# Shaping a minibinder against MobA

A tryptophan, the largest of side chains, sits on a helix of MobA among some of the smallest, serines and alanines. That stretch of this Haematobacter protein was the setting for a series of changes to a 72-residue minibinder. None of the binders was ever made or assayed, so every structure and every effect on binding is a computed prediction.

The target sequence: MRVGLLLAGGLSRRFGTQDKLLADWTGHPLISWAASALAAVPLEARIAVAAPELSPLLPGYDMLRPPRPAEQSASLRLGVRRAREMGADRLLIVLADMPRIDTATMAAVLSGRGASCVTDGVRRMPPAAFDADSFEALLALEGDRGAGHMLQTITGDGLIQVAPQMLHDIDRPADLTGETSGSE

The starting binder: MNLKLLRALVSAFELYVDPAVEPLKRLADRIERSDDPEEKDELIEELERQIEFYIKDFEHFAEQLRRMREEQ

Predicted starting complex, target first:
């Protein structure tokens, strides 16, 4: 059973996380880019750790309220726990503030064996995928760093190369001013 | 009615629909080109499954609009 996990409840307070994810980015709500791309991945279930107010934009997601304190590791642990309860044997983790990651990249990460993630040759980032034998390690994570240190050990076929701009996240209001030729 | 949410729903809906349209077209092309009756049947079944996912997504957005009306 393959499960997707959308993390949309981190500690970033510069925006207010909810306001950031509802803000328009290139013609659509920021969260909707990652959420729709993940929804198109062939998965048996999808989980979102997100404020309940975002539920209208998240069809087909099993919604979990971000825990308090809303650290990214706490949100990840909540999602991993739910995925394990569902009987997941592989988990694909996606960040809601990385709108440039597409379905093909997510699917490539999912189809790998063992731990997989994306890289631009310098950084290693979600989307990341883990088998069930890694779930205890994910549940042991603490603080605001998410699964970052686990990504550093991934080698070979577990690394999916992407262009550096695909790894850009939206963290500040100024980041929302990106342009596309297809904007509304 | 919350017009900001209404606009967000319509914008989000587009993102769920557009990426799925091309795979449906590719399935139709594969069905047309196939000479194997068993392969055709499997591809039609997959097309049915993908359309069923669309129906669920449409139902979700319709439900959100219904809830917005009830909260007015």
């Amino acid at each position: 059973m393959r499960v997707g996990l959308l993390l949309a409840g981190g500690l970033s307070r510069r925006f207010g996380t909810q306001d950031k994810l509802l803000a328009d980015w290139t013609g659509h709500p920021l969260i909707s880019w990652a959420a729709s791309a993940l929804a198109a991945v062939p998965l048996e279930a999808r989980i979102a750790v997100a404020a309940p107010e975002l539920s209208p934009l998240l069809p087909g997601y099993d919604m979990l309220r971000p825990p308090r304190p809303a650290e990214q590791s706490a949100s990840l642990r909540l999602g991993v726990r739910r995925a394990r309860e569902m009987g997941a044997d592989r988990l694909l983790i996606v960040l809601a503030d990385m709108p440039r990651i597409d379905t093909a990249t997510m699917a490539a990460v999912l189809s790998g064996r063992g731990a997989s993630c994306v890289t631009d040759g310098v950084r290693r980032m979600p989307p990341a995928a883990f088998d069930a034998d890694s779930f205890e390690a994910l549940l042991a994570l603490e603080g605001d760093r998410g699964a970052g240190h686990m990504l550093q050990t991934i080698t070979g076929d577990g690394l999916i190369q992407v262009a550096p701009q695909m790894l850009h996240d939206i963290d500040r209001p100024a980041d929302l001013t990106g342009e596309t030729s297809g904007s509304e | 009615m919350n017009l900001k949410l209404l606009r967000a729903l319509v914008s989000a809906f587009e993102l769920y629909v557009d990426p799925a349209v091309e795979p449906l077209k590719r399935l139709a092309d594969r069905i047309e080109r196939s000479d194997d009756p068993e392969e055709k049947d499997e591809l039609i079944e997959e097309l049915e499954r993908q359309i069923e996912f669309y129906i669920k997504d449409f139902e979700h957005f319709a439900e959100q609009l219904r809830r917005m009306r009830e909260e007015q």

Each design was built on the best one so far, called the parent, and compared with it. The starting binder could not be placed on MobA with confidence.

## 1. Positions 11, 16 and 57

We began with p.Ser11Trp/p.Tyr16Asp/p.Asp57Val, two changes in the binder's first helix and one in its second. None of the old residues had a dependable partner. The combination was predicted to weaken binding and was dropped. Its placement was also uncertain, so no contact explained the result.

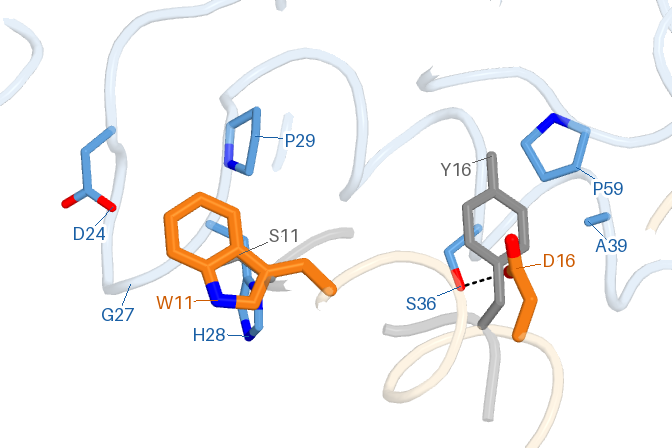
The changes p.Tyr16Asp and p.Ser11Trp near target His28, Ser36 and Ala39, with old side chains gray, new ones orange and target residues blue. These views use one predicted model apiece and draw its polar contacts as dashes; the text follows the consensus of the predictions, so the two can differ.

## 2. Positions 5 and 60

Next, p.Leu5Thr/p.His60Trp put a small polar residue in the first helix and a bulky ring in the second, again where no contacts were established. Predicted binding was reduced, and the parent stayed. Without a trustworthy pose, neither change could be singled out.

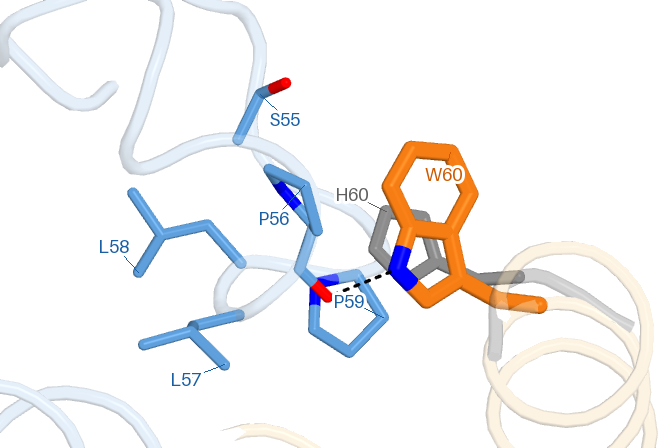
The change p.His60Trp near target Pro56, Leu57 and Pro59.

## 3. Position 16

The change p.Tyr16Phe removed just a hydroxyl from a first-helix ring with no known partner. Predicted binding was essentially unchanged, and tyrosine was retained. The binder still had no settled position, so this said little about the hydroxyl's role.

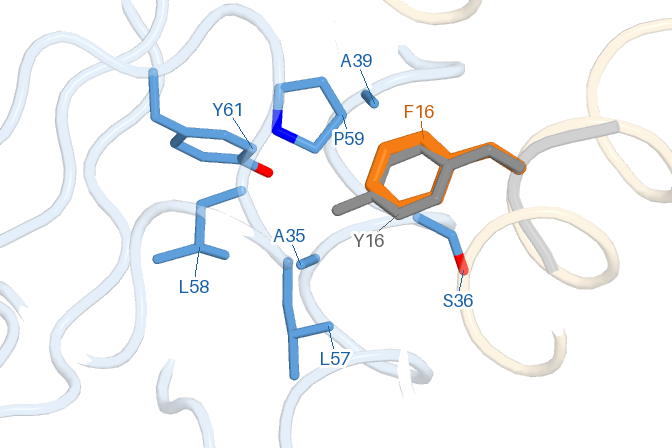
The change p.Tyr16Phe near target Ser36, Ala39 and Pro59.

## 4. Positions 4, 9 and 19

In p.Lys4Arg/p.Leu9Phe/p.Pro19Asn, all three changes fell in the first helix, whose contacts were still undefined. Predicted binding was improved, and this became the parent.

A credible pose now appeared. Asn19 rested against the target's Ser36 and Ala37, while Arg4 grazed target Leu22 and Phe9 grazed target Pro56. Removing a proline may have steadied the helix, though the three effects were not separated.

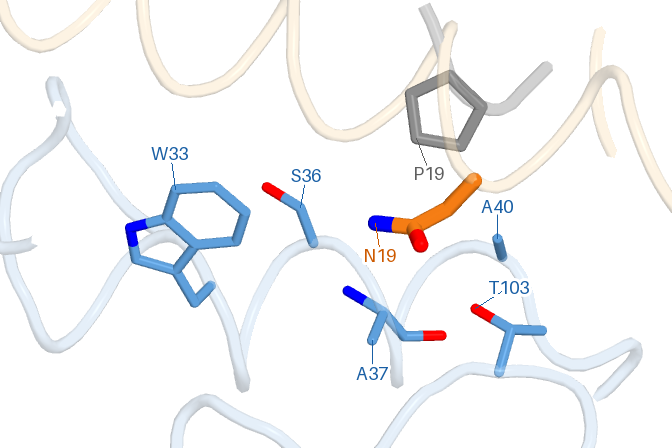
The change p.Pro19Asn beside target Trp33, Ser36, Ala37 and Thr103.

## 5. Positions 15 and 26

Then came p.Leu15Tyr/p.Arg26Gln, both in the first helix. Leu15 had nestled against the target's His28, Ser32 and Trp33, and Arg26 had brushed its Ala104. The pair was predicted to weaken binding and was discarded. The pose became unreliable again. Tyrosine may have been too large for the space beside the tryptophan, but the loss of arginine could also have mattered.

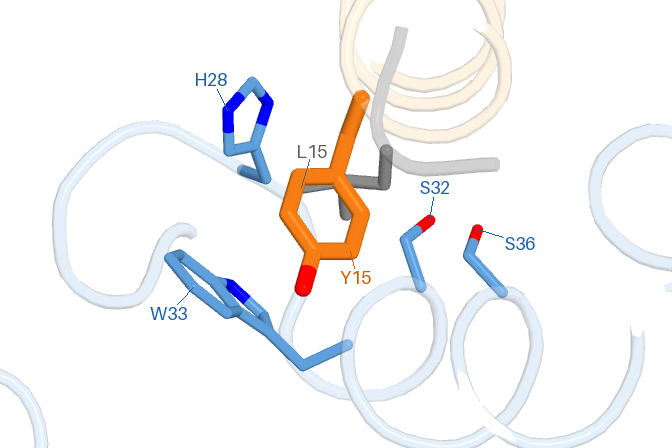
The change p.Leu15Tyr beside target His28, Ser32 and Trp33.

## 6. Positions 23 and 60

With p.Pro23Met/p.His60Asn, the first helix gave up a proline that had no lasting target contact, and the second a histidine lying on target Pro59 and Gly60. This design was predicted to strengthen binding greatly, and both changes were carried forward.

Met23 packed against target Thr103 and Ala104, binder Arg26 settled onto Ala104, and Asn60 kept the histidine's partners. Methionine plausibly supplied both a more regular helix and a flexible, nonpolar contact, although it was never tried alone.

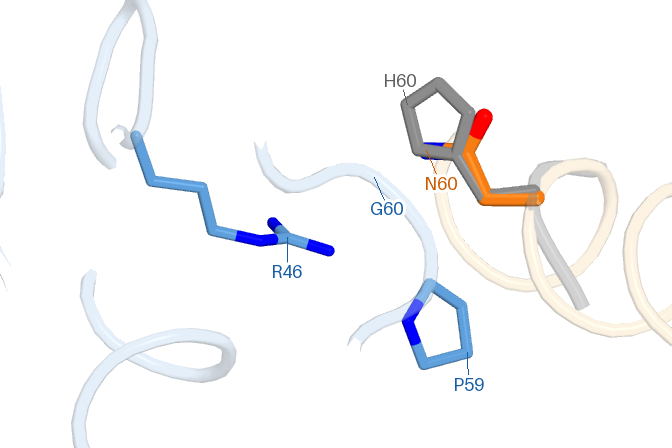
The change p.His60Asn beside target Arg46, Pro59 and Gly60.

## 7. Position 26

The change p.Arg26Met took the charge off the first-helix residue resting on target Ala104. Predicted binding was reduced, so arginine stayed. Methionine still reached Ala104, but binder Met23 lost that contact, and Tyr16 came away from target Ala40. Arginine may have helped align the helix, perhaps through attraction to the target's nearby Asp102, though no salt bridge was seen.

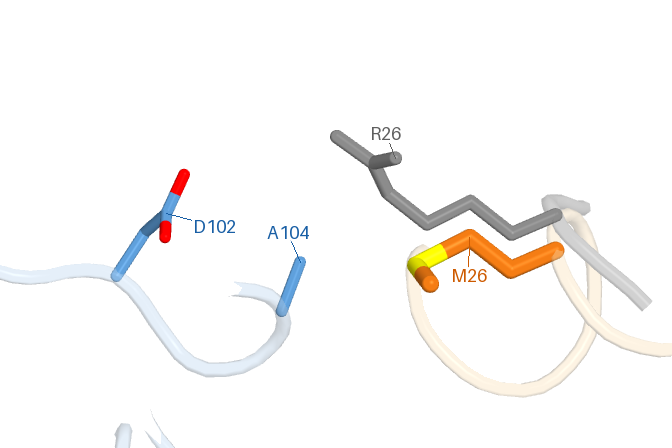
The change p.Arg26Met beside target Asp102 and Ala104.

## 8. Position 53

In the second helix, p.Phe53Asn replaced a ring that covered the target's Val41 and Pro42. This was predicted to weaken binding, and the parent stood. Asparagine found no stable partner, and binder Asn19 lost a hydrogen bond it had been making to target Thr103. A short, polar side chain was probably a poor cover for this hydrophobic loop.

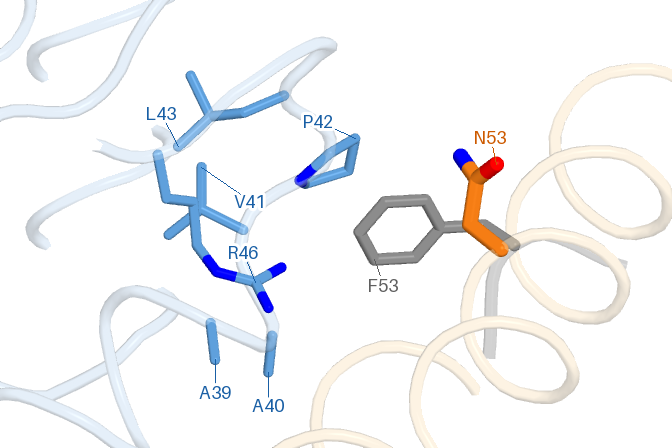
The change p.Phe53Asn beside target Val41, Pro42 and Leu43.

## 9. Positions 20 and 53

The design p.Ala20Ser/p.Phe53Asn again removed the ring from target Val41 and Pro42, and added a hydroxyl to a first-helix alanine that skimmed target Ala40. Predicted binding was reduced, and neither change was kept.

Ser20 still skimmed Ala40, and Asn53 only grazed target Leu43. Binder Tyr54 lost its packing and hydrogen bond with Ala40, and Asn19 its bond to target Thr103. The missing ring could have been reason enough, leaving serine's effect unknown.

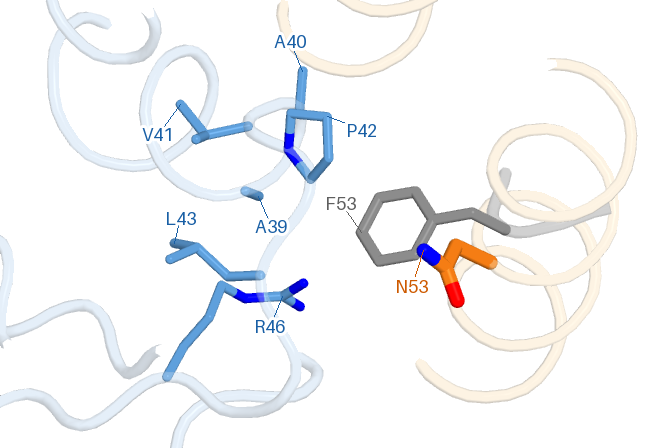
The change p.Phe53Asn with target Ala40, Val41, Pro42 and Leu43.

## 10. Positions 15 and 57

In p.Leu15Met/p.Asp57Ala, the first change replaced the leucine against target His28, Ser32 and Trp33. The second removed an aspartate that formed a salt bridge with target Arg46. Predicted binding was sharply reduced, and the design was set aside.

Met15 kept the same neighbours, but Ala57 merely brushed target Pro59, and the binder shifted. Binder Phe9 gained packing on target Pro56, while Tyr16 left target Ala40 and Asn19 left target Ala37. Losing the polar anchor was a likely cause, although methionine may have contributed.

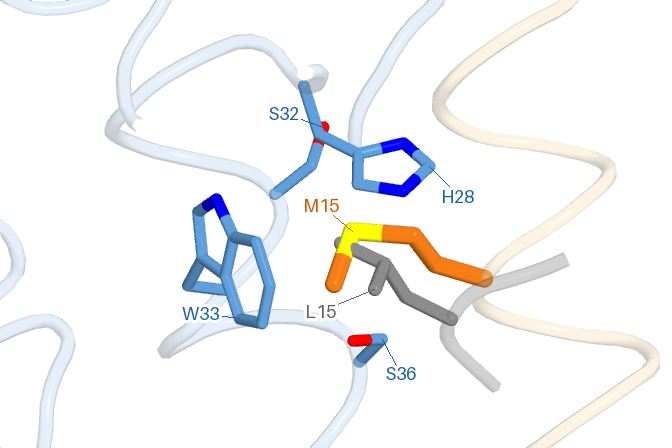
The change p.Leu15Met beside target His28, Ser32 and Trp33.

## 11. Position 57

The change p.Asp57Gln put a neutral amide in place of the charged partner of target Arg46. Predicted binding remained about the same, and aspartate was kept. Glutamine hydrogen-bonded to Arg46, binder Phe53 gained contact with target Ala40, and Asn19 lost its bond to target Thr103. Apparently a hydrogen bond to the arginine could stand in for the salt bridge.

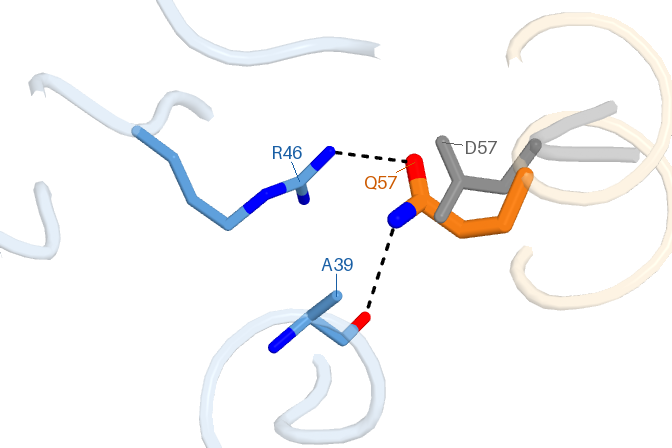
The change p.Asp57Gln beside target Ala39 and Arg46.

## 12. Positions 21, 23 and 53

Next was p.Val21Gly/p.Met23Gln/p.Phe53Asn. Val21 had no regular contact with MobA, Met23 lay on its Thr103 and Ala104, and Phe53 on its Val41 and Pro42. The trio was predicted to weaken binding, leaving the parent in place.

Gln23 packed on target Ala40 and Thr103, whereas Gly21 and Asn53 held nothing steadily, and contacts along the first helix rearranged. Glycine can loosen a helix, but the absent phenylalanine alone might have accounted for the result.

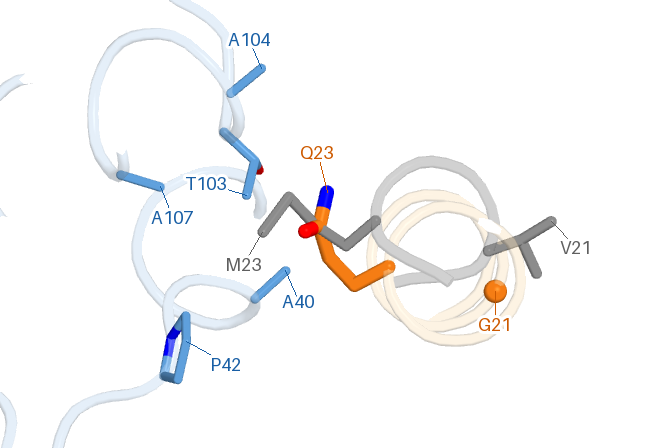
The changes p.Met23Gln and p.Val21Gly near target Ala40, Thr103 and Ala104.

## 13. Positions 12, 16 and 19

The design p.Ala12Pro/p.Tyr16Leu/p.Asn19Asp altered one face of the first helix. Ala12 had made a backbone hydrogen bond to target Ser36, and Tyr16 had covered target Ala39 and Ala40. Asn19 had touched target Ala37 and bonded to Thr103.

Predicted binding was greatly reduced, no dependable pose remained, and the changes were abandoned. A helix-breaking proline, a lost ring and a partly buried charge were all plausible causes.

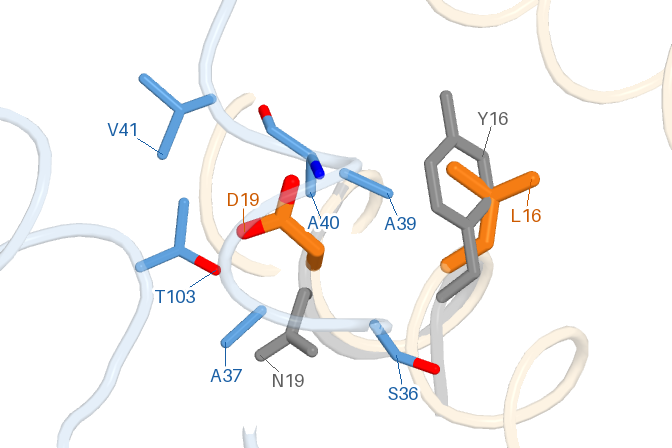
The changes p.Asn19Asp and p.Tyr16Leu, laid onto the parent's pose, near target Ala37, Ala39, Ala40 and Thr103.

## 14. Position 12

The change p.Ala12Val enlarged the first-helix residue whose backbone bonded to target Ser36. It was predicted to strengthen binding, and this design became the parent. Val12 packed against the target's Ser32 and Leu57 in place of that bond, while binder Asn19 switched its hydrogen bond from target Thr103 to Ser36. The extra methyl groups probably filled space that alanine had left open.

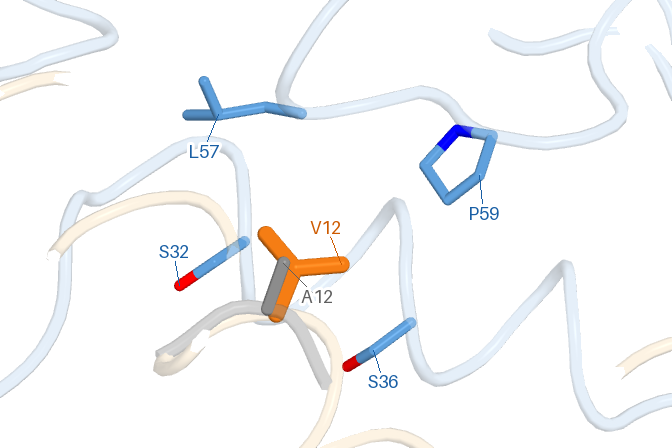
The change p.Ala12Val among target Ser32, Ser36 and Leu57.

## 15. Position 20

With p.Ala20Phe, a large ring replaced the first-helix alanine that lightly touched target Ala40. Predicted binding was much reduced, and alanine stayed.

Phe20 packed on target Ala39 and Ala40, and the binder gained contacts with target His28. However, Tyr16 lost target Ala40, Asn19 lost target Ala37, and Ala8 lost target Leu57. The ring seemed to take space its neighbours needed, pushing the helix out of its fit.

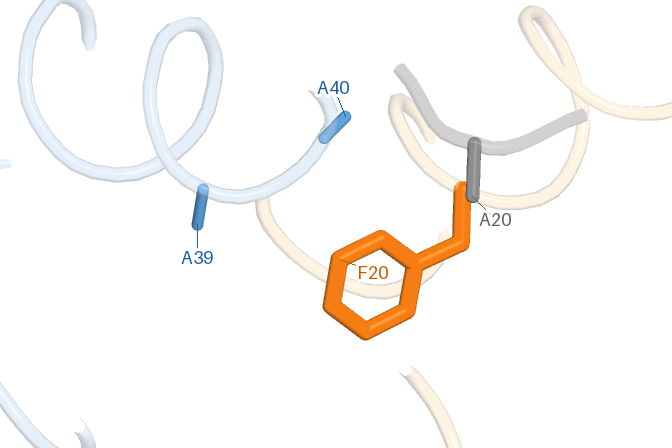
The change p.Ala20Phe beside target Ala39 and Ala40.

## What MobA wants from a binder

The best binder came from design 14 and carried p.Lys4Arg/p.Leu9Phe/p.Ala12Val/p.Pro19Asn/p.Pro23Met/p.His60Asn. Its predicted binding was greatly improved over the start, and its interface was modelled with confidence.

Its sequence: MNLRLLRAFVSVFELYVDNAVEMLKRLADRIERSDDPEEKDELIEELERQIEFYIKDFENFAEQLRRMREEQ

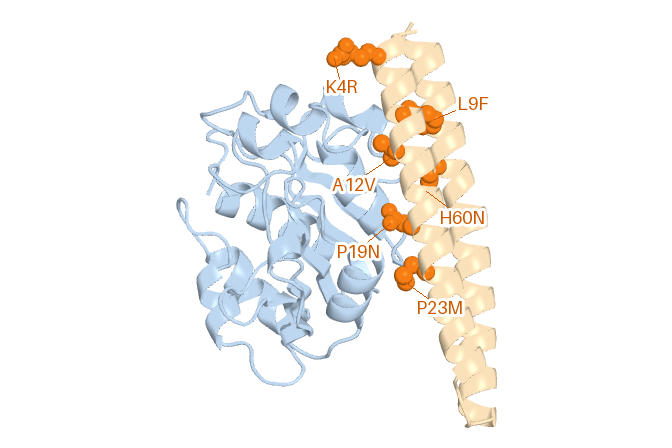
The final complex, with MobA pale blue, the binder pale orange and side chains that differ from the start as orange spheres.

Along the binder's first helix, the predictions favored a compact hydrophobic residue at 12 against target Ser32 and Leu57, and arginine at 26 beside target Ala104. The preferred design also had leucine at 15 against target Trp33, tyrosine at 16 over Ala39 and Ala40, asparagine at 19 bonding to Ser36, and methionine at 23 on Thr103 and Ala104. Those choices were less certain, because their effects on the settled interface were never isolated.

On the second helix, the predictions favored a hydrophobic ring at 53 over target Val41 and Pro42, and a hydrogen-bond acceptor at 57, aspartate or glutamine, facing target Arg46. Binder Tyr54 bonded to the backbone of target Ala40, and Asn60, Phe61, Gln64 and Met68 lined the target's stretch from Pro56 to Gly60.

The predictions argued against bulk at 20, a small polar residue at 53 and, more tentatively, prolines within the first helix or leaving target Arg46 without a partner. Added size was favored only where it appeared to fill a gap without dislodging its neighbours.